The target is a hydrogenase expression/formation protein from Gammaproteobacteria, possibly a single domain of it: MPSPLVERLIEELNYPHLSEENFESFIQKEEFSVLFLTEQPKQFPESNDVAVILPELIKAFPKLTPAVVSTDYERELRGRYNFRAYPALVFLKQGKYLGDITKVRNWDEYMSMISDLLSKEPTCDPGIGTPVVFNPGPASCGH

The starting binder is a 113-residue nanobody (VHH): QVQLQESGGGLVQAGGSLRLSCAASGNTSGIYIMGWYRQAPGKEREFVAAIYRDGSAIYADSVKGRFTISRDNAKNTVYLQMNSLKPEDTAVYYCASFGGGYWGQGTQVTVSS

Here is the predicted structure of the unmutated complex.
């Protein structure tokens, strides 16, 4: 169960709630997206901090479309994006990986880190076991 | 390396008021959002209120209209004014820094019926 603060993002702010069923269509549709992975916020109070901070980050970077990852799908995405700590914010451009920010950061850190991430070219997913899939273009990605 | 120190807890009659304070010390340069959680015996810790550096605030539904959070940025101190207290507000109240993940040790609030 999400905490009340994470639930507020979904219920009151209408952030998409992503599971296996809708994940791929969401990330392919959005120019820039940020995925919020919380673990169990009742046991990880830092996830509640990010839940409070995230709407303010979206105001600062309005190109980002936020989404909350369903807790039962988070393990799959941890493998795919190879981040090592919760809470995690994973940044994508048109479905391709830009980077992640784990743990809680200071406001100034978020401003510089997100600005840098949004200026980068995306890469293939960093996860172990990501297959090389034939995909014409300069780089081949396993999805 | 931030320490949070709560004060102002105590015993109060239903309908009464109490004001909690939370002073932050140490390396506070990155603290942007501060606030409060509470935990009653046998219950899960629940969010109460948070305040952003610009003074805007969010509240849990259970305390809206009764509690007011405020801050003094120069002192890195956050206040929780609790009015119209009810027995169900009885809990340990924890100050939290929403940047950096710091917590205080808690202050007891007991509302007698």
């Amino acid at each position: 169960m999400p905490s009340p603060l994470v639930e507020r993002l979904i219920e009151e702010l209408n952030y998409p709630h992503l599971s296996e069923e809708n994940f791929e269509s969401f990330i392919q549709k959005e120019e820039f997206s940020v995925l919020f992975l919380t673990e169990q916020p009742k046991q990880f109070p830092e996830s509640n901090d990010v839940a409070v901070i995230l709407p303010e980050l979206i105001k600062a970077f309005p190109k980002l479309t936020p989404a909350v990852v369903s807790t039962d799908y988070e393990r799959e995405l941890r493998g795919r994006y190879n981040f090592r700590a919760y809470p995690a914010l994973v940044f994508l451009k048109q479905g391709k990986y830009l980077g992640d920010i784990t743990k809680v950061r200071n406001w100034d850190e978020y401003m510089s880190m997100i600005s840098d991430l949004l200026s980068k070219e995306p890469t293939c997913d960093p996860g172990i076991g990501t297959p090389v899939v034939f995909n014409p273009g300069p780089a081949s990605c396993g999805h | 390396q931030v320490q949070l120190q709560e004060s102002g807890g105590g015993l109060v009659q239903a309908g009464g008021s109490l004001r909690l304070s939370c002073a932050a010390s140490g390396n506070t340069s990155g603290i942007y959002i501060m606030g409060w959680y509470r935990q009653a015996p046998g219950k899960e810790r629940e969010f109460v209120a948070a305040i952003y550096r610009d003074g805007s605030a969010i509240y849990a539904d259970s305390v809206k209209g009764r509690f007011t959070i405020s801050r003094d940025n120069a002192k890195n101190t956050v206040y929780l004014q609790m009015n119209s207290l009810k027995p169900e507000d009885t809990a340990v109240y924890y100050c939290a820094s929403f940047g950096g993940g710091y917590w205080g040790q808690g202050t007891q609030v007991t509302v007698s019926s």

The site on the target combines helical residues (Leu5, Arg8, Asn48, Asp49, Val52, Ile53, Glu56, Lys59, Trp107 and Asp108) with loop residues (Lys42, Val104, Arg105 and Asn106). Both chains are numbered sequentially, with no antibody numbering scheme. Every structure and outcome here comes from computation, and none from an assay.

Each design is made from, and compared with, the best one so far, called the template. The first template is the starting nanobody, which cannot be placed reliably on the target.

The S97D/G99Y variant's predicted affinity sinks below the template's. These edits add a charge and a large ring to CDR3. Neither design has a dependable pose, so no contact explains the drop, and both edits are discarded.

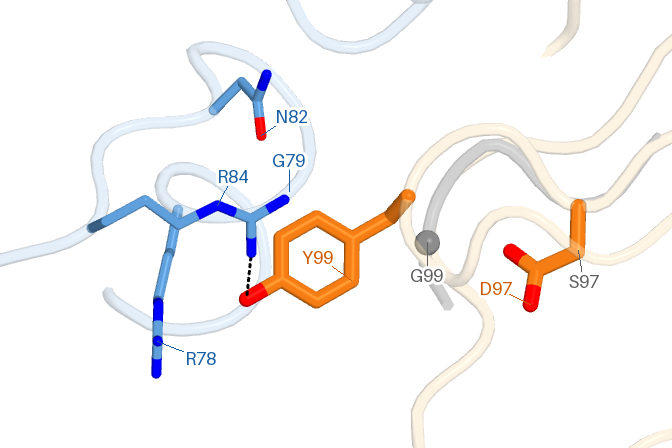
S97D/G99Y near target Arg78, Asn82 and Arg84, with the old binder laid onto the new pose and old side chains in gray, new ones in orange and target residues in blue. Throughout, dashed lines are the polar contacts of just the one model drawn; only those that persist from model to model count as bonds in the text.

Bearing A50L/G101Y, the binder is predicted to bind with about unchanged strength. Larger side chains in CDR2 and CDR3 leave its placement uncertain, and the template stays.

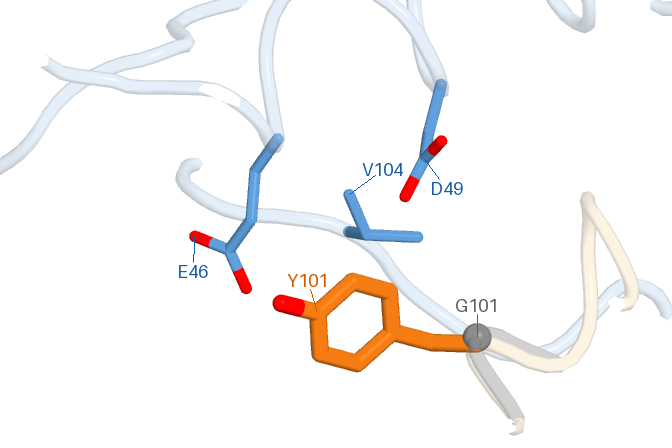
G101Y near target Glu46, Asp49 and Val104, with the old binder laid onto the new pose.

Predicted binding by the Y32I/G99S variant far surpasses the template's. A credible pose appears, with Ile32 in CDR1 resting against target Glu56 and Trp107. Ser99 in CDR3 brushes target Ile53 and the stretch from Val104 to Trp107. A compact hydrophobic residue plausibly suits the tryptophan ring and the glutamate's carbon stem, but the credit cannot be split between the edits. This design becomes the template.

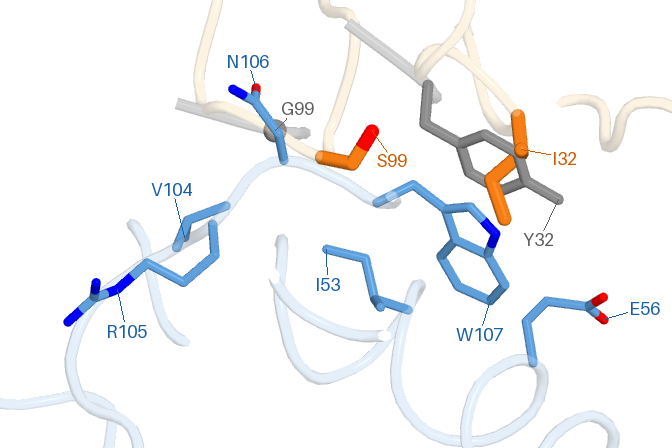
Y32I/G99S with target Ile53, Glu56 and Val104 through Trp107.

Here is the call for A50V/I58F: predicted binding is sharply down. In the template's CDR2, Ala50 grazes target Val52, while Ile58 lies against Arg8 and Val52. Both edits add bulk around the same valine, so crowding may explain why the pose becomes uncertain. Neither is kept.

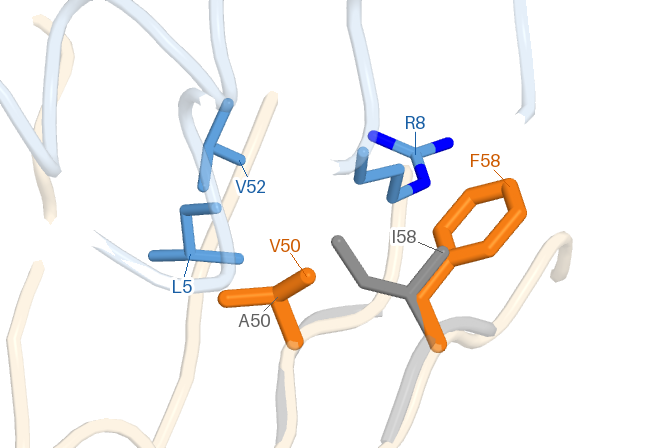
A50V/I58F laid onto the earlier pose, near target Leu5, Arg8 and Val52.

The I33N/G100N change greatly hurts predicted binding. Ile33 in CDR1 covers target Val52 and Ile53, and Gly100 in CDR3 forms a backbone-to-backbone hydrogen bond with target Arg105. Asparagine may be too polar for the first position or may distort the backbone at the second. No reliable pose survives, and the template stands.

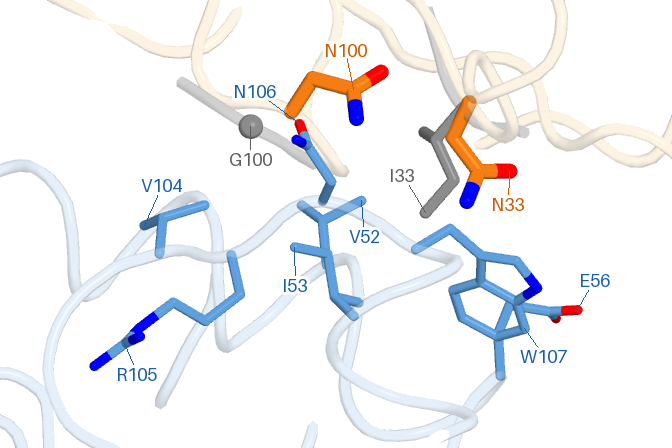
I33N/G100N laid onto the earlier pose, near target Val52, Ile53 and Arg105.

The double mutant I33Y/F98Y is classified as strongly affinity-reducing in the prediction. The template's Phe98, in CDR3, presses on target Asp49 and Val52, close to the patch under Ile33. Two tyrosines bring extra volume and hydroxyl groups that this surface may not accommodate. The placement turns doubtful, and the pair is dropped.

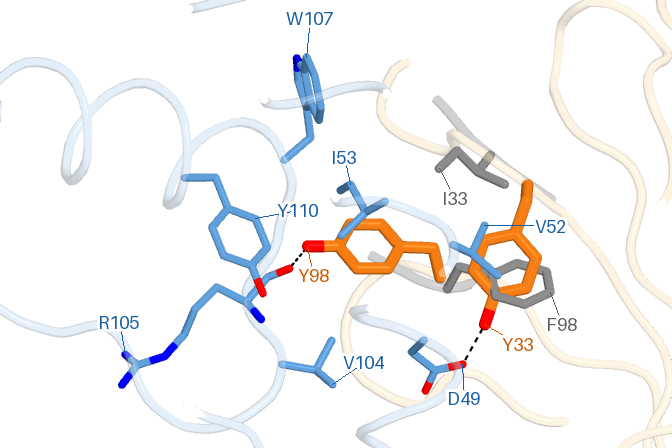
I33Y/F98Y with target Asp49, Val52, Ile53 and Trp107.

The I32L/I58Y variant's predicted affinity falls far below the template's. Leucine shifts the branch point of the side chain facing target Glu56 and Trp107, while tyrosine puts another ring where Ile58 meets Arg8 and Val52. Both rings tried at 58 accompany an unresolved pose, suggesting limited room, though neither comes alone. The template is unchanged.

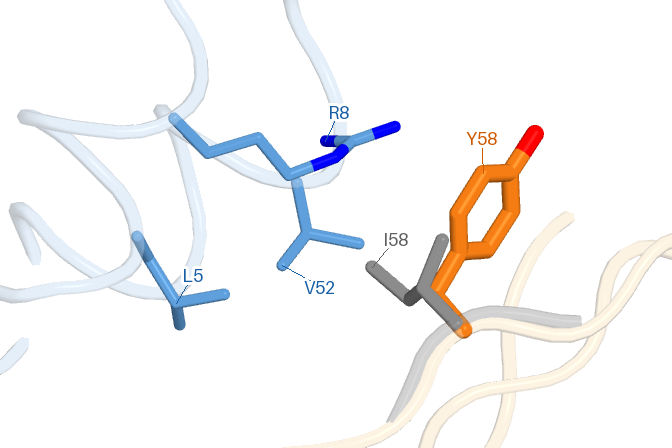
I58Y laid onto the earlier pose, near target Leu5, Arg8 and Val52.

Bearing I33R/Y52F, the binder is expected to bind much less strongly. Arginine brings a long, charged side chain to the hydrophobic patch at target Val52 and Ile53. In CDR2, the binder's Tyr52 leans on target Glu56 and hydrogen-bonds to the backbone of target Val52, a bond that phenylalanine has no hydroxyl to make. Either edit could account for the missing pose, and neither is retained.

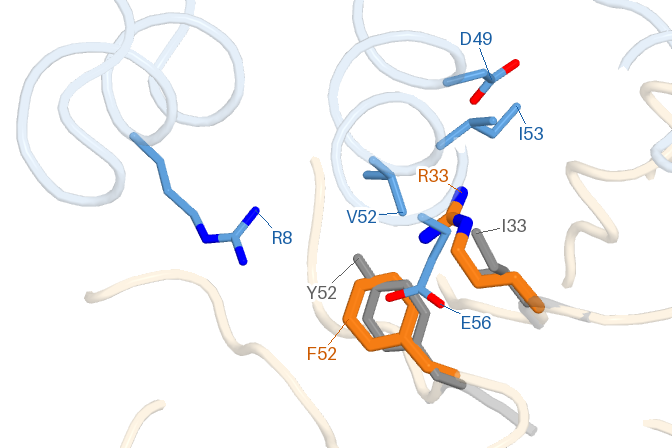
I33R/Y52F laid onto the earlier pose, near target Val52, Ile53 and Glu56.

Predicted binding by the I32V/I33V variant far exceeds the template's. Each side chain loses one carbon. Val32 still meets target Glu56 and Trp107, and Val33 keeps Val52 while releasing Ile53.

The gains appear elsewhere. The binder's Asp54 forms a salt bridge with target Lys59, Ser99 settles against Ile53, and Tyr102 hydrogen-bonds to Asn106, although Ile58 loses its contact with Val52. A slimmer CDR1 may let the neighboring loops seat more closely. This design is the new template.

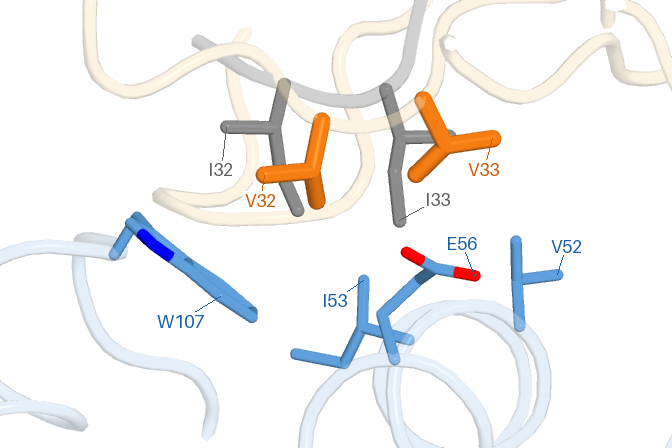
I32V/I33V with target Val52, Ile53, Glu56 and Trp107.

Here is the call for Y52F/G101L: predicted binding is down. The binder adopts a different pose. Phe52 lies against target Ile53, Asn106 and Trp107, without the tyrosine's hydrogen bond to the Val52 backbone. Leu101 in CDR3 reaches target Leu5 and Asn48, whereas glycine only skims Asp49 and Val104. These new contacts apparently do not make up for the old arrangement, so the template stays.

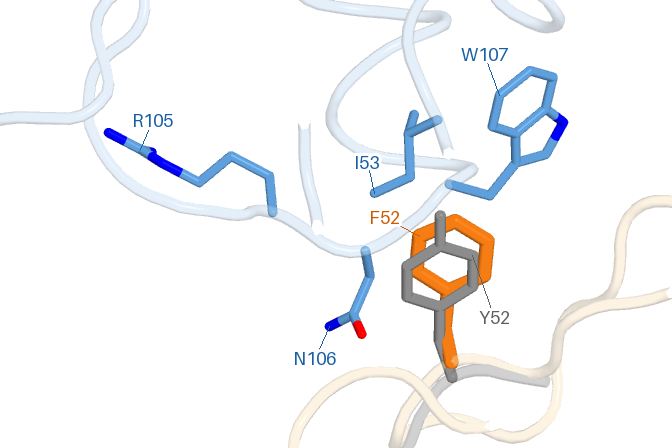
Y52F near target Ile53, Asn106 and Trp107, with the old binder laid onto the new pose.

The N27R/F98K change badly hurts predicted binding. Asn27 in CDR1 has only a glancing contact with target Asp108, while Phe98 sits on Asp49 and Val52. Positive charges might seem to suit those aspartates, but no trustworthy pose emerges. Losing the ring against Val52 is one plausible cause. Both edits are set aside.

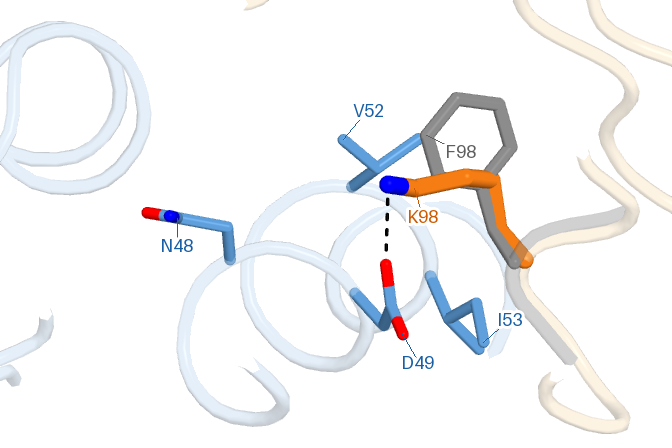
F98K with target Asn48, Asp49, Val52 and Ile53.

For the mutant V32I/G101D, the computed classification is strongly affinity-reducing. Ile32 keeps the valine's contacts with target Glu56 and Trp107. Asp101, however, places a negative charge near target Glu46 and Asp49, and the salt bridge from the binder's Asp54 to Lys59 disappears. Repulsion is the likeliest explanation, and the template is retained.

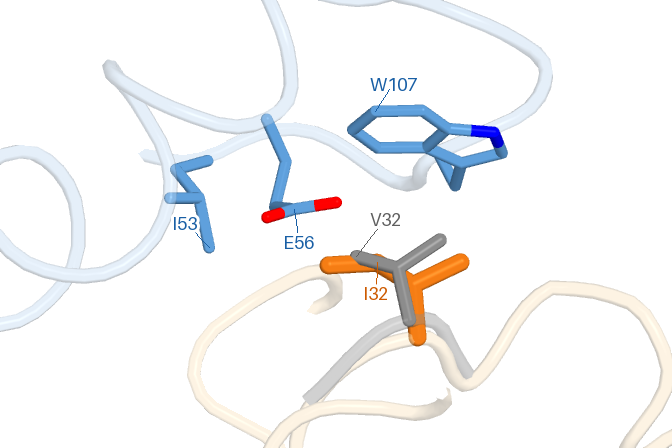
V32I with target Ile53, Glu56 and Trp107.

The F98L/S99D variant's expected affinity drops far below the template's. Leucine offers less flat surface than Phe98 to target Asp49 and Val52, and aspartate puts a charge where Ser99 meets the hydrophobic Ile53. Either could unsettle CDR3. The pose is no longer dependable, and the edits go no further.

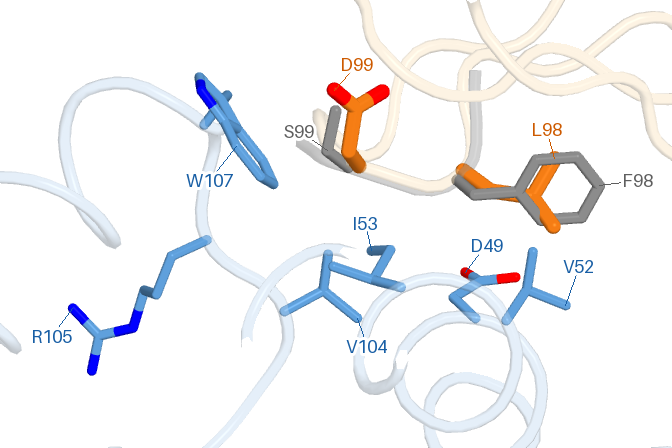
F98L/S99D with target Asp49, Val52, Ile53 and Arg105.

Bearing V32T/G101Y, the binder is predicted to bind far more weakly. Threonine keeps valine's shape but swaps a methyl for a hydroxyl beside target Glu56 and Trp107. Tyrosine adds a ring where Gly101 passes Asp49 and Val104. With no clear pose, added polarity and crowding cannot be told apart. The template holds.

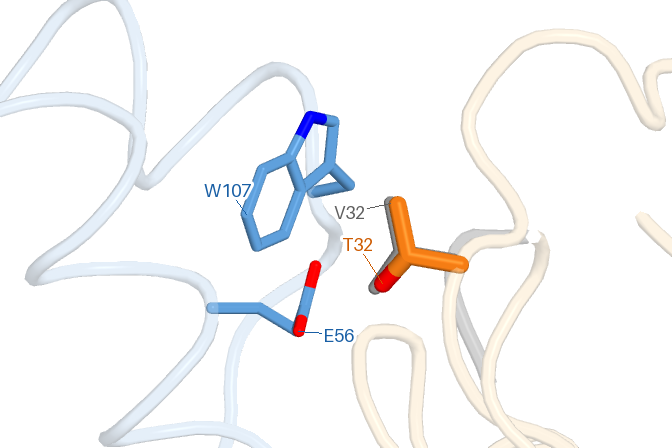
V32T laid onto the earlier pose, near target Glu56 and Trp107.

Predicted binding by the V32Y/V33I variant trails the template's by a wide margin. Tyr32 keeps both of the valine's contacts and adds a hydrogen bond to target Glu56, while Ile33 regains Ile53. Yet the binder loses the Asp54 salt bridge, the packing of Ser99 and the Tyr102 hydrogen bond. Extra contacts in one loop can apparently cost more in the others, and the edits are not kept.

This design differs from the starting nanobody only by G99S. That it has a defined pose suggests that Ser99 helps position the binder.

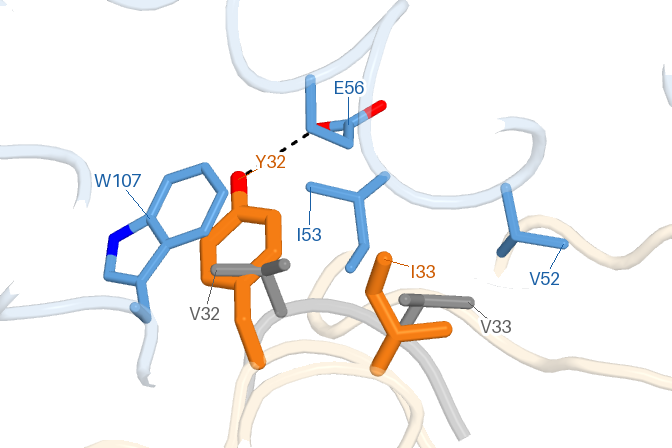
V32Y/V33I with target Val52, Ile53, Glu56 and Trp107.

Here is the call for G30S/V32I: predicted binding is about flat. Gly30 in CDR1 lightly touches target Trp107, and serine extends that touch to Asp108. Ile32 retains Glu56 and Trp107, while Ser99 gains packing with Trp107 and Tyr102 with Asn106. These additions bring no clear benefit, so the template stays.

Isoleucine thus seems tolerable at 32. That points toward Val33 as the source of the gain from I32V/I33V, and toward Asp101 as the problem in V32I/G101D, although Ser30 clouds both comparisons.

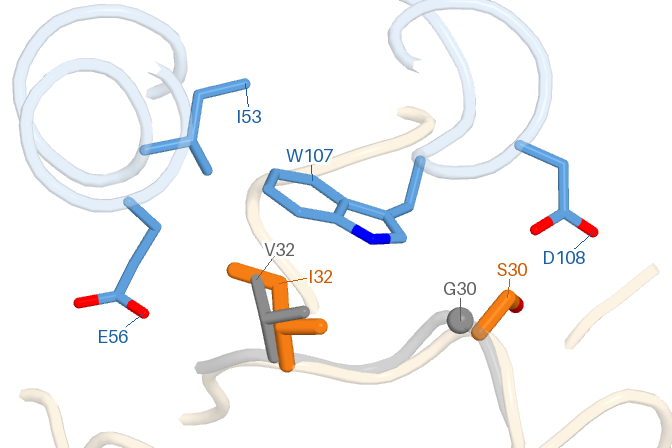
G30S/V32I with target Ile53, Glu56, Trp107 and Asp108.

The V32Y/F98V change severely hurts predicted binding. It enlarges the side chain facing target Glu56 and Trp107 and shrinks the one covering Asp49 and Val52. No reliable pose remains to separate the two effects, and both edits are discarded.

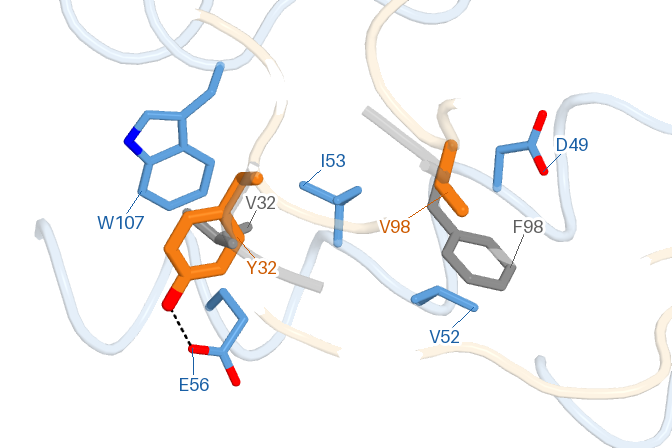
V32Y/F98V with target Asp49, Val52, Glu56 and Trp107.

The best design overall carries Y32V/I33V/G99S, has a confidently modelled interface, and is predicted to bind far better than the starting nanobody: QVQLQESGGGLVQAGGSLRLSCAASGNTSGIVVMGWYRQAPGKEREFVAAIYRDGSAIYADSVKGRFTISRDNAKNTVYLQMNSLKPEDTAVYYCASFSGGYWGQGTQVTVSS

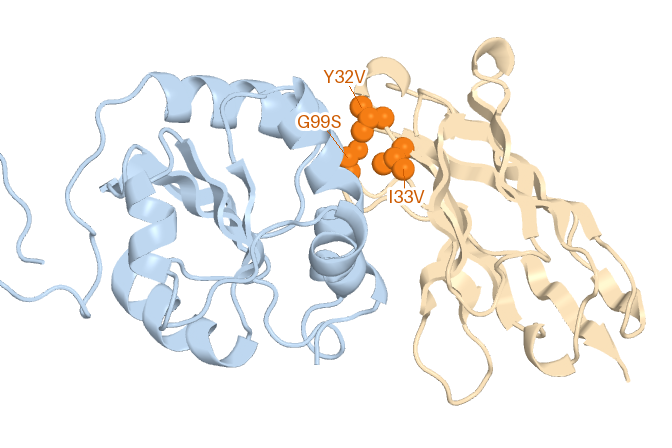
The whole final complex, with the target in pale blue, the binder in pale orange and the side chains that differ from the start as orange spheres.

Against this target, the predictions favor compact hydrophobic side chains in CDR1: valine or isoleucine at 32 against target Glu56 and Trp107, and valine at 33 against Val52. In CDR2, they favor keeping Tyr52 for its hydrogen bond to the target's Val52 backbone, Asp54 for its salt bridge to Lys59, and Ile58 against Arg8. In CDR3, they favor the Phe98 ring on target Asp49 and Val52, a small, uncharged Ser99 against Ile53, Gly100 bonded to the Arg105 backbone, and Tyr102 hydrogen-bonded to Asn106. The framework contributes through untested positions, with Tyr37 hydrogen-bonding to target Asp49, Glu44 resting on Lys42 and Phe47 on Leu5.

The predictions disfavor large or polar residues at 33, rings at 58, replacement of Tyr52 or Phe98, and bulk or negative charge at 101, close to the target's acidic Glu46 and Asp49. Because the edits come in pairs, these warnings are inferences. Overall, the models prefer side chains small enough to let all three loops meet the target together.